Interviewer: The target is a DUF4065 domain-containing protein from Eubacteriales: MYDVINLSEYIITKCIKENHLINSMQLQYILYYIQKAFLIEKDKLAFLDDIRVKAWGPAISSVYDRYCGYGTMPIFFSPAKYNVAKEDKQLIDSIIESKRVLTPWDLAEELRRKDKVWKQIYKKGSGLFNKKIPVSLLKTTGGRNIWNIN

The starting nanobody is: QVQLVESGGGLVQAGGSLRLSCAASRRIIRAYAMAWFRQAPGKEREFVAKILPGGSYTTYGDSVKGRFTISRDNAEYLVYLQMDSLKPEDTAVYYCAAVNNIVFDNTEEYYEYWGQGTQVTVSS

Computed backbone of the complex, before any changes:
Amino acid sequence: MYDVINLSEYIITKCIKENHLINSMQLQYILYYIQKAFLIEKDKLAFLDDIRVKAWGPAISSVYDRYCGYGTMPIFFSPAKYNVAKEDKQLIDSIIESKRVLTPWDLAEELRRKDKVWKQIYKKGSGLFNKKIPVSLLKTTGGRNIWNIN
Amino acid sequence: QVQLVESGGGLVQAGGSLRLSCAASRRIIRAYAMAWFRQAPGKEREFVAKILPGGSYTTYGDSVKGRFTISRDNAEYLVYLQMDSLKPEDTAVYYCAAVNNIVFDNTEEYYEYWGQGTQVTVSS
């Protein structure tokens, strides 16, 4: 389990080193996919911070506060290097490499079309905005009523 | 055009082993997550296993974990499913699937390309 800012700095450092910069929105999407992947594939949390529903996508408040100063600009500086555990590195790096090539618009569209949680959010409209996404919903790999809102 | 072709299905006795193969284009192997699904008569299609691009990360459905192994040969553009300790309940048509994304939701709706399937029959 990681401090979410340390994990964010790992992601940013990898992207800077590999000359494939990401912005704050892309970082939020990558963290969303990492948490979901850990729950589905490893049956554990990557980080304890809540992921909330915003109009523009998934958001972790502490990560937003840390990087909001970049606006839509790429994050080009990481003051410290952090490592991930050896057993987690392949999954984390696969997610970073797969998702950083997508624009924030592409990532939002991917969630809208393919992600069970976000499909339901778009069907329900603004009723779920600013709500915490429950861990049980992040673990859901299938099913029709993943939000259980009847 | 993306094409997936399964082979290696057949009849096997309970407790036996079988190896399925899926031939895919070079681009699918290098950039795509690959998976196996199965469908028994009268049932919905069920997730069996997946392997991410690069081939180092794999995951399995609960009913096959510990018995089945997915692997890929990127040089030959092949994906395999090694099925050990087979049970009559493993009898199904097995499908190879691919998506140009890392898919964490193991439902069939996220996969873009499908093979035609290969029959596996496990007799008691």
């Amino acid at each position: 389990m990681y401090d979410v800012i340390n994990l964010s700095e790992y992601i940013i450092t990898k992207c800077i080193k590999e000359n494939h910069l990401i912005n704050s929105m892309q970082l939020q999407y990558i963290l969303y996919y990492i948490q979901k992947a850990f729950l589905i594939e490893k049956d554990k949390l990557a980080f304890l911070d809540d992921i909330r529903v915003k109009a523009w996508g998934p958001a972790i408040s502490s990560v937003y506060d840390r990087y909001c100063g970049y606006g839509t600009m790429p994050i080009f500086f990481s003051p410290a290097k952090y490592n991930v555990a050896k057993e987690d590195k392949q999954l984390i790096d696969s997610i970073i490499e797969s998702k950083r090539v997508l624009t924030p618009w592409d990532l939002a569209e991917e969630l809208r079309r393919k992600d069970k949680v976000w499909k339901q959010i778009y069907k329900k409209g603004s009723g779920l905005f600013n709500k915490k996404i429950p861990v049980s919903l992040l673990k859901t790999t299938g099913g029709r009523n993943i939000w259980n809102i009847n | 055009q993306v094409q997936l072709v399964e082979s290696g299905g057949g009849l096997v006795q309970a407790g036996g082993s079988l190896r399925l193969s899926c031939a895919a284009s070079r681009r699918i192997i290098r950039a795509y997550a690959m998976a196996w699904f199965r469908q028994a008569p009268g049932k919905e299609r069920e997730f069996v296993a997946k392997i991410l691009p690069g081939g180092s990360y794999t995951t399995y459905g609960d009913s096959v974990k510990g018995r089945f192994t997915i692997s890929r040969d990127n040089a030959e553009y092949l994906v395999y499913l090694q099925m050990d300790s087979l049970k009559p309940e493993d009898t199904a048509v097995y499908y190879c699937a691919a998506v140009n994304n890392i898919v964490f939701d193991n439902t069939e709706e996220y996969y873009e390309y499908w093979g035609q399937g290969t029959q596996v029959t496990v007799s008691s």

Where is the site?

Designer: It is mostly helical, around target Tyr33 to Lys42 and Gln90 to Lys99, plus Lys116 and the Thr141 loop. Numbering is sequential along each chain. All structures and outcomes are computed, without experimental confirmation.

Interviewer: What does the binder's CDR3 gain or lose from Ile102→Tyr/Thr107→Gly?

Designer: The starting nanobody has no reliable placement, so its contacts are unknown. This design underperforms in silico and also lacks one.

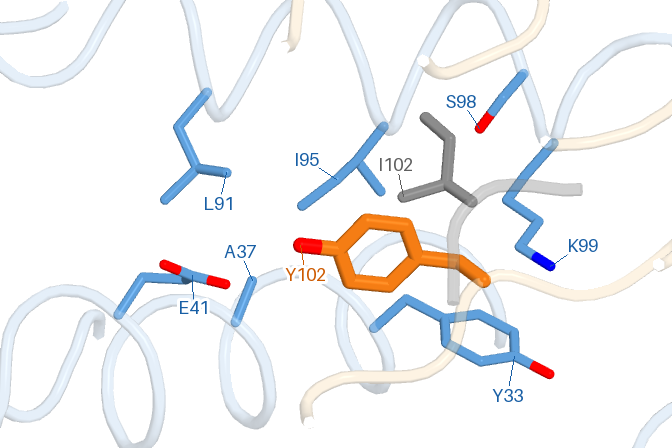
Ile102→Tyr near target Tyr33, Ile95 and Lys99, with the old side chain gray, the new orange and target residues blue. Dashes in these pictures mark polar contacts in a single prediction; a bond that most other predictions lack is treated as absent in the text.

Interviewer: And Ser56→Gly/Tyr57→Lys/Thr59→Arg in CDR2, with Phe104→Leu in CDR3?

Designer: A predicted loss, with no dependable contacts to explain it.

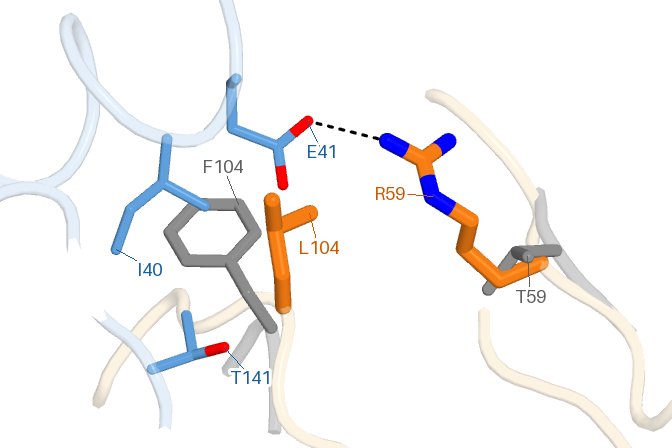
Thr59→Arg/Phe104→Leu near target Ile40, Glu41 and Thr141, with the old binder overlaid on the new pose.

Interviewer: Glu112→Tyr, in CDR3?

Designer: It is predicted to diminish binding, and placement stays uncertain. The start remains the working design.

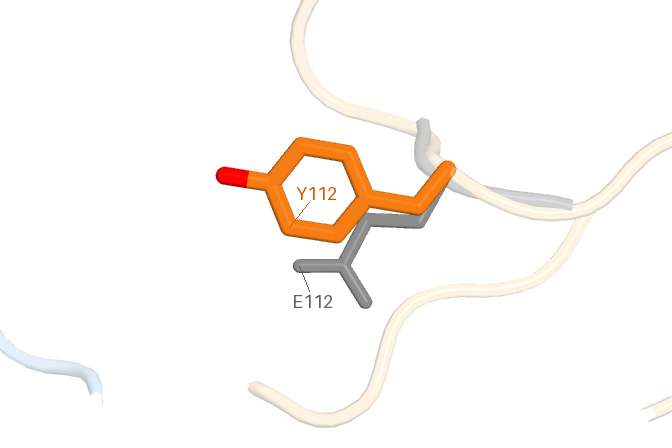
Glu112→Tyr in overlay, with no target residue nearby.

Interviewer: What about Ala31→Arg in CDR1?

Designer: The modelled interface improves, making this the working design. A pose emerges, although Arg31 only grazes target Val101, which hardly explains the gain.

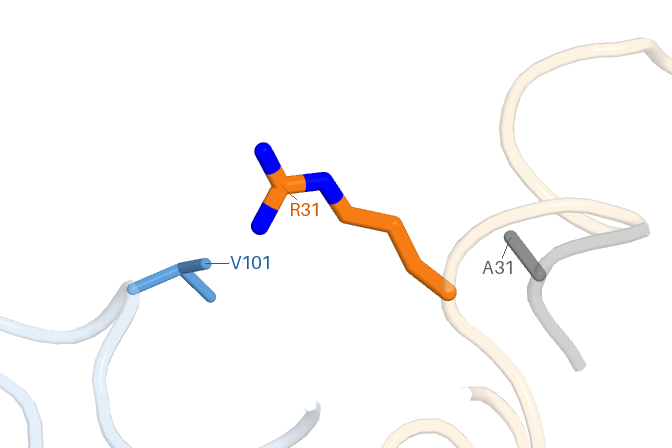
Ala31→Arg beside target Val101.

Interviewer: Gly55→Ala/Phe104→Leu?

Designer: In CDR2, the Gly55 backbone hydrogen-bonds to target Glu97, while Phe104 lies against target Ala37, Ile40, Glu41 and Ile95. The pair outperforms in silico and is kept. Ala55 adds contact with target Asp93 and Ser94, and the binder's 55–57 backbone gains bonds to target Gln90 and Ser94. Leu104 meets target Tyr33, Lys36, Ala37 and Ile40. Alanine may steady the loop, but either replacement could be responsible.

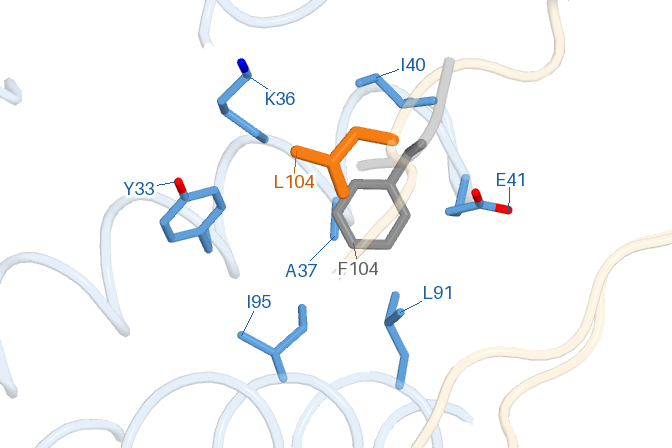
Phe104→Leu among target Tyr33, Lys36, Ala37 and Ile40.

Interviewer: How does Tyr57→His fare?

Designer: Tyr57 rests against target Glu41, Gln90 and Leu91, its backbone bonded to target Ser94. The modelled interface deteriorates. Histidine loses the Glu41 contact, and binder Ser56 loses its bond to target Gln90, suggesting that the larger ring helps seat the loop.

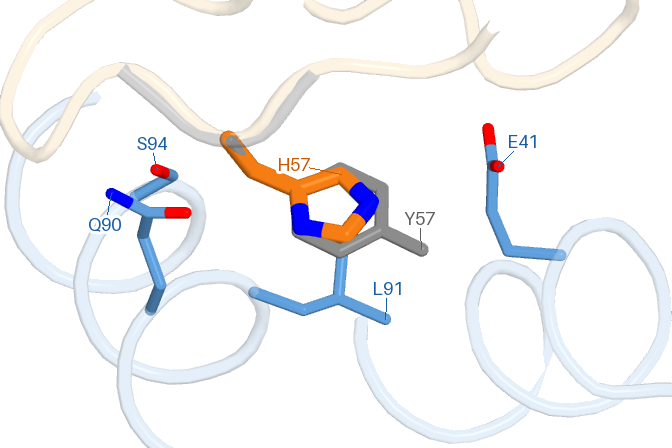
Tyr57→His beside target Glu41, Gln90, Leu91 and Ser94.

Interviewer: Ala55→Gln/Asn101→Ser?

Designer: Ala55 sits against target Asp93 and Ser94, and CDR3's Asn101 hydrogen-bonds to target Lys99 and Glu110. The result is a predicted loss. Gln55 adds contacts, but the shorter Ser101 misses target Lys99, which may outweigh them.

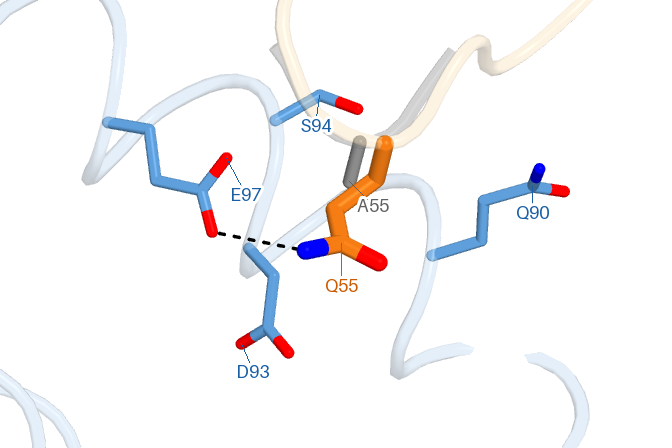
Ala55→Gln beside target Gln90, Asp93, Ser94 and Glu97.

Interviewer: Gly54→Ala/Glu109→Asp?

Designer: CDR2's Gly54 skims target Glu97, and CDR3's Glu109 brushes target Lys116 and Gly142. This design underperforms in silico. Ala54 presses on that glutamate, while Asp109 only grazes the lysine. These small changes offer no clear cause.

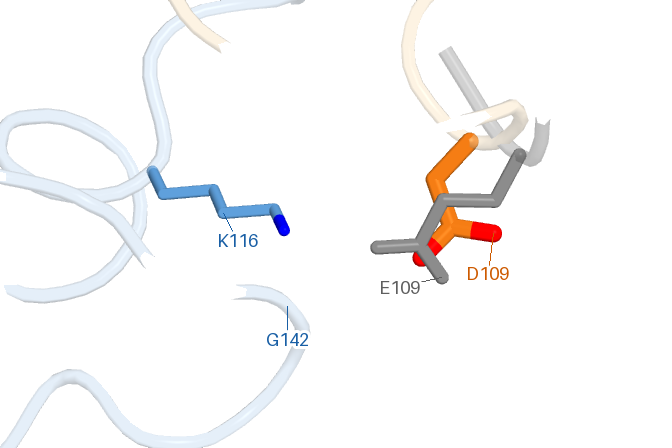
Glu109→Asp near target Lys116 and Gly142.

Interviewer: What of Asp105→Glu/Tyr110→Asp in CDR3?

Designer: Asp105 hydrogen-bonds to target Thr141, and Tyr110 scarcely reaches target Lys114. The pair is predicted to boost binding and carries forward. Glu105 lies along target Thr140 and Thr141, bonding to the latter's backbone, while Asp110 makes only glancing contact. Glutamate's extra reach may suit this loop.

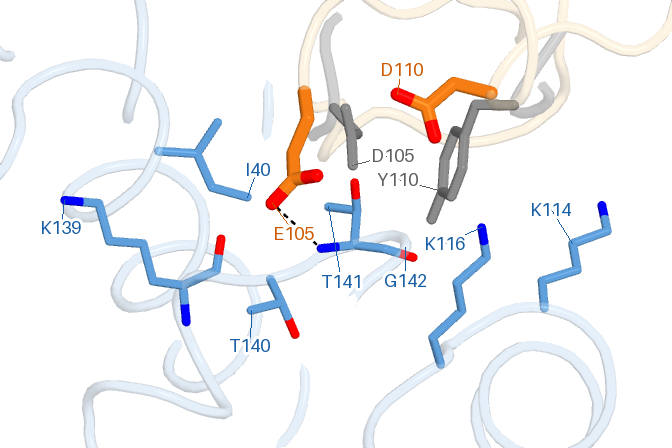
Asp105→Glu/Tyr110→Asp near target Lys114, Lys116, Thr140 and Thr141.

Interviewer: Ala33→Thr/Thr58→Pro/Ile102→Leu/Thr107→Gly, across all three CDRs?

Designer: Of these, only Ile102 has a steady contact, with target Ile95. The modelled interface improves, and all four join the working design. Leu102 reaches target Tyr33, Ile95 and Lys99, Pro58 brushes target Gln90, and the other two stay clear. Leucine may fit better and proline may stiffen CDR2, but neither is tested alone.

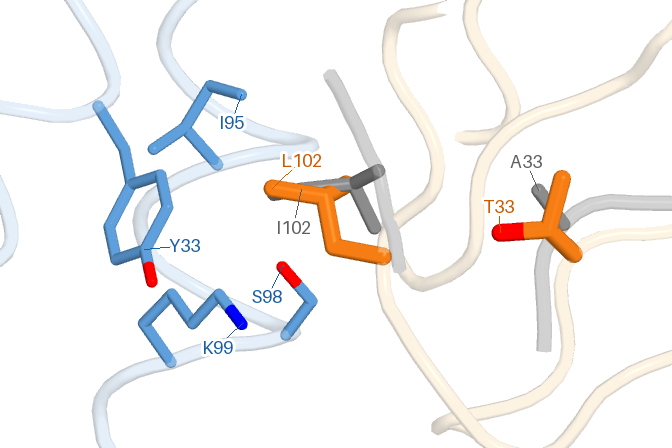
Ala33→Thr/Ile102→Leu with target Tyr33, Ile95 and Lys99.

Interviewer: Pro53→Thr/Glu105→Leu?

Designer: CDR2's Pro53 touches target Ser98, and Glu105 touches target Thr141. The pair is predicted to diminish binding, even though Thr53 hydrogen-bonds to target Ser94 and Ser98 and Leu105 adds target Ile40. Losing proline's rigidity or glutamate's charge may cost more.

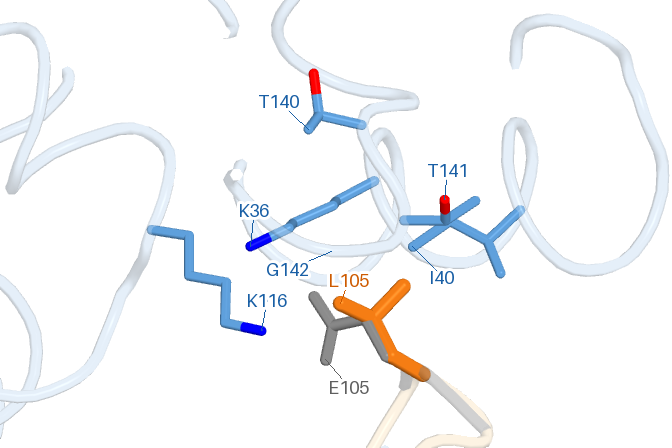
Glu105→Leu near target Ile40, Lys116 and Thr141.

Interviewer: And Leu52→Val/Thr59→Tyr in CDR2?

Designer: Leu52 leans on target Ser94, and Thr59 hydrogen-bonds to target Glu41. A large predicted loss follows, leaving no trustworthy pose. Valine may be too short, or tyrosine too bulky.

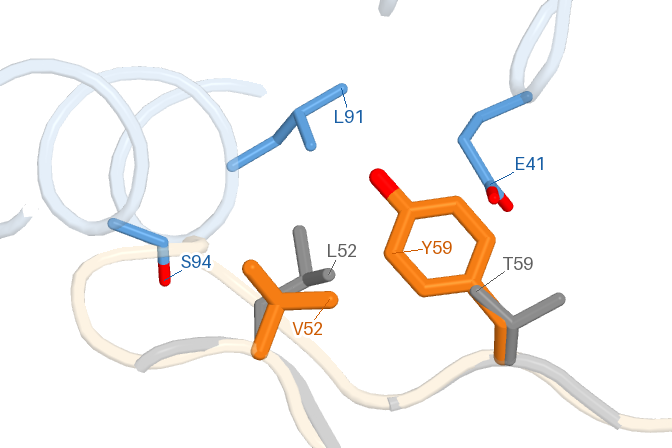
Leu52→Val/Thr59→Tyr overlaid on the earlier pose, near target Glu41, Leu91 and Ser94.

Interviewer: Gly54→Phe/Leu104→Lys?

Designer: Gly54 lightly touches target Ser94 and Glu97, and Leu104 lies against target Lys36 and Ala37. The modelled interface deteriorates sharply, and placement becomes uncertain. Phenylalanine may crowd the helix, while lysine could bring unwelcome charge to a greasy patch beside another lysine.

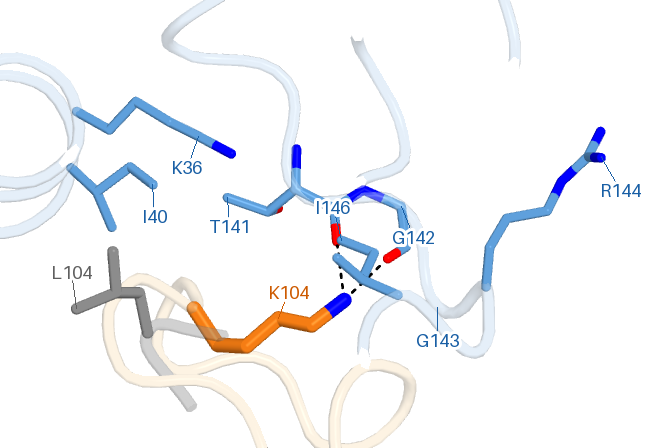
Leu104→Lys near target Lys36, Ile40 and Thr141.

Interviewer: How about Val103→Asn/Glu112→Asp?

Designer: Neither CDR3 residue touches the target consistently. The pair outperforms in silico and is kept. The new residues also lack steady contacts, but Asn101 gains hydrogen bonds to target Ser98 and Lys99, and Leu104 regains target Ile40. The effect is probably indirect, through loop shape.

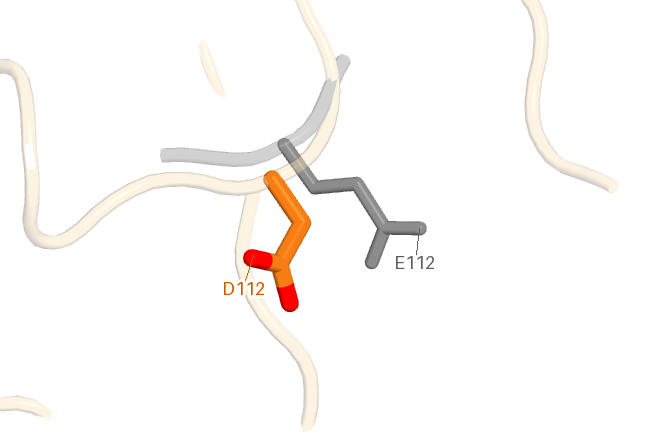
Glu112→Asp, with no target residue nearby.

Interviewer: Ser56→Glu/Tyr57→Leu/Leu104→Ile/Asp110→Gln?

Designer: The Ser56 and Tyr57 backbones bond to target Ser94, Leu104 covers target Lys36, Ala37 and Ile40, and Asp110 now forms a salt bridge with target Lys116. This is predicted to diminish binding greatly. The pose shifts, Glu56 loses contact, Leu57 gives up target Glu41 and Ser94, and Gln110 trades the bridge for hydrogen bonds to target Lys114. Ile104 stays on roughly the same patch, so the lost polar anchors seem likelier causes.

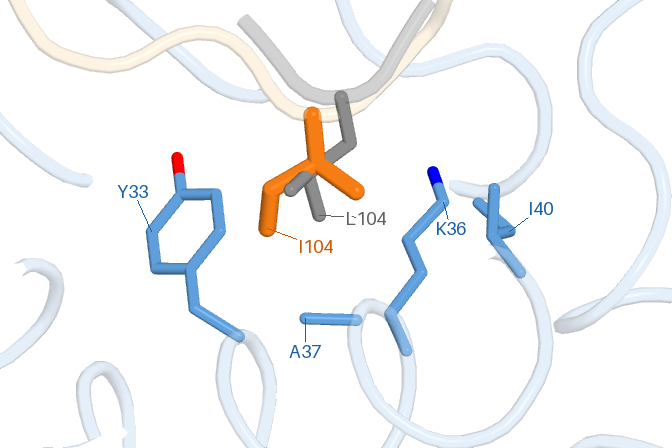
Leu104→Ile among target Tyr33, Lys36, Ala37 and Ile40.

Interviewer: Ser56→Ala/Asp110→Tyr?

Designer: Ser56 bonds through its backbone to target Gln90 and Ser94, and Asp110 pairs with target Lys116. Predicted binding is essentially unchanged, so the working design stays. Ala56 keeps both bonds, suggesting that the hydroxyl is dispensable. Tyr110 rests against the lysine, perhaps offsetting the salt bridges lost there and at binder Glu105.

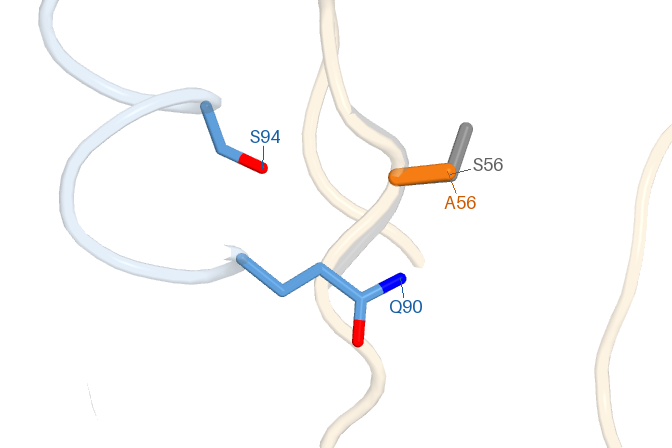
Ser56→Ala beside target Gln90 and Ser94.

Interviewer: Pro53→Gln/Tyr57→Leu/Asn106→Thr/Gly107→Thr?

Designer: Pro53 contacts target Ser94 and Ser98, Tyr57 spans target Glu41, Gln90 and Leu91, and the CDR3 pair has no stable partner. The design underperforms badly in silico. Gln53, Thr106 and Thr107 hydrogen-bond to target Ser98, Thr141 and Lys116 respectively, but Leu57 retains only target Leu91, and binder Leu52 and Ala55 lose contacts. The new bonds apparently cannot compensate for a loosened CDR2.

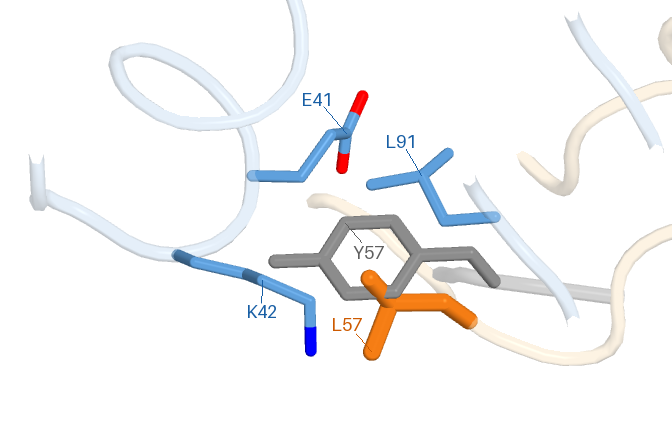
Tyr57→Leu near target Glu41, Lys42 and Leu91, with the old binder overlaid on the new pose.

Interviewer: Ala55→Leu/Glu105→Leu?

Designer: The Ala55 backbone bonds to target Gln90 and Glu97, while Glu105 now pairs with target Lys116 and bonds to target Gly142. The modelled interface deteriorates markedly. Leu55 trades target Glu97 for a bond to Ser94, its CDR2 neighbours lose contacts, and Leu105 makes neither polar interaction. Bulk at 55 and lost charge at 105 may both contribute.

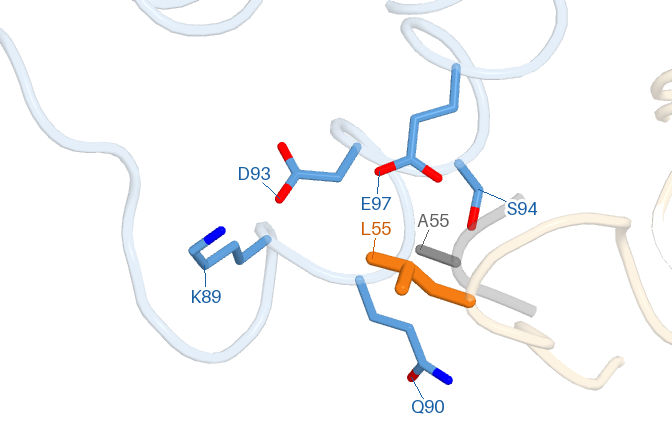
Ala55→Leu beside target Gln90, Asp93, Ser94 and Glu97.

Interviewer: Which design comes out best?

Designer: The one carrying Ala31→Arg/Ala33→Thr/Gly55→Ala/Thr58→Pro/Ile102→Leu/Val103→Asn/Phe104→Leu/Asp105→Glu/Thr107→Gly/Tyr110→Asp/Glu112→Asp. It far outperforms the start in silico, with a confidently modelled interface.

Its sequence is: QVQLVESGGGLVQAGGSLRLSCAASRRIIRRYTMAWFRQAPGKEREFVAKILPGASYPTYGDSVKGRFTISRDNAEYLVYLQMDSLKPEDTAVYYCAAVNNLNLENGEEDYDYWGQGTQVTVSS

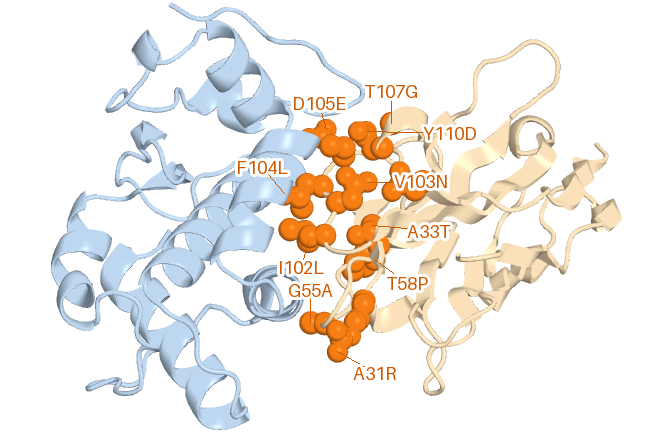
The final complex, with the target pale blue, the binder pale orange and changed side chains as orange spheres.

Interviewer: What does this target want from a binder?

Designer: The predictions favor a CDR2 whose backbone hydrogen-bonds along the target helix at Gln90, Ser94 and Glu97. That goes with Leu52, Pro53, small residues at 54 to 56 and tyrosine at 57. Binder Lys50 and Thr59 hold target Glu41 through a salt bridge and a hydrogen bond.

In CDR3, they favor polar Asn101 by target Ser98 and Lys99, and leucines at 102 and 104 against the hydrophobic surface of target Tyr33, Ala37, Ile40 and Ile95. Acidic residues at 105 and 110 complement target Lys116, although tyrosine appears tolerated at 110. Arg31 in CDR1 is also favored, for unclear reasons.

They argue against shrinking Tyr57, adding bulk at 54, 55 or 59, placing positive charge at 104, or making 105 hydrophobic. Only the Tyr57 warning has support from an isolated replacement, so the others are less certain.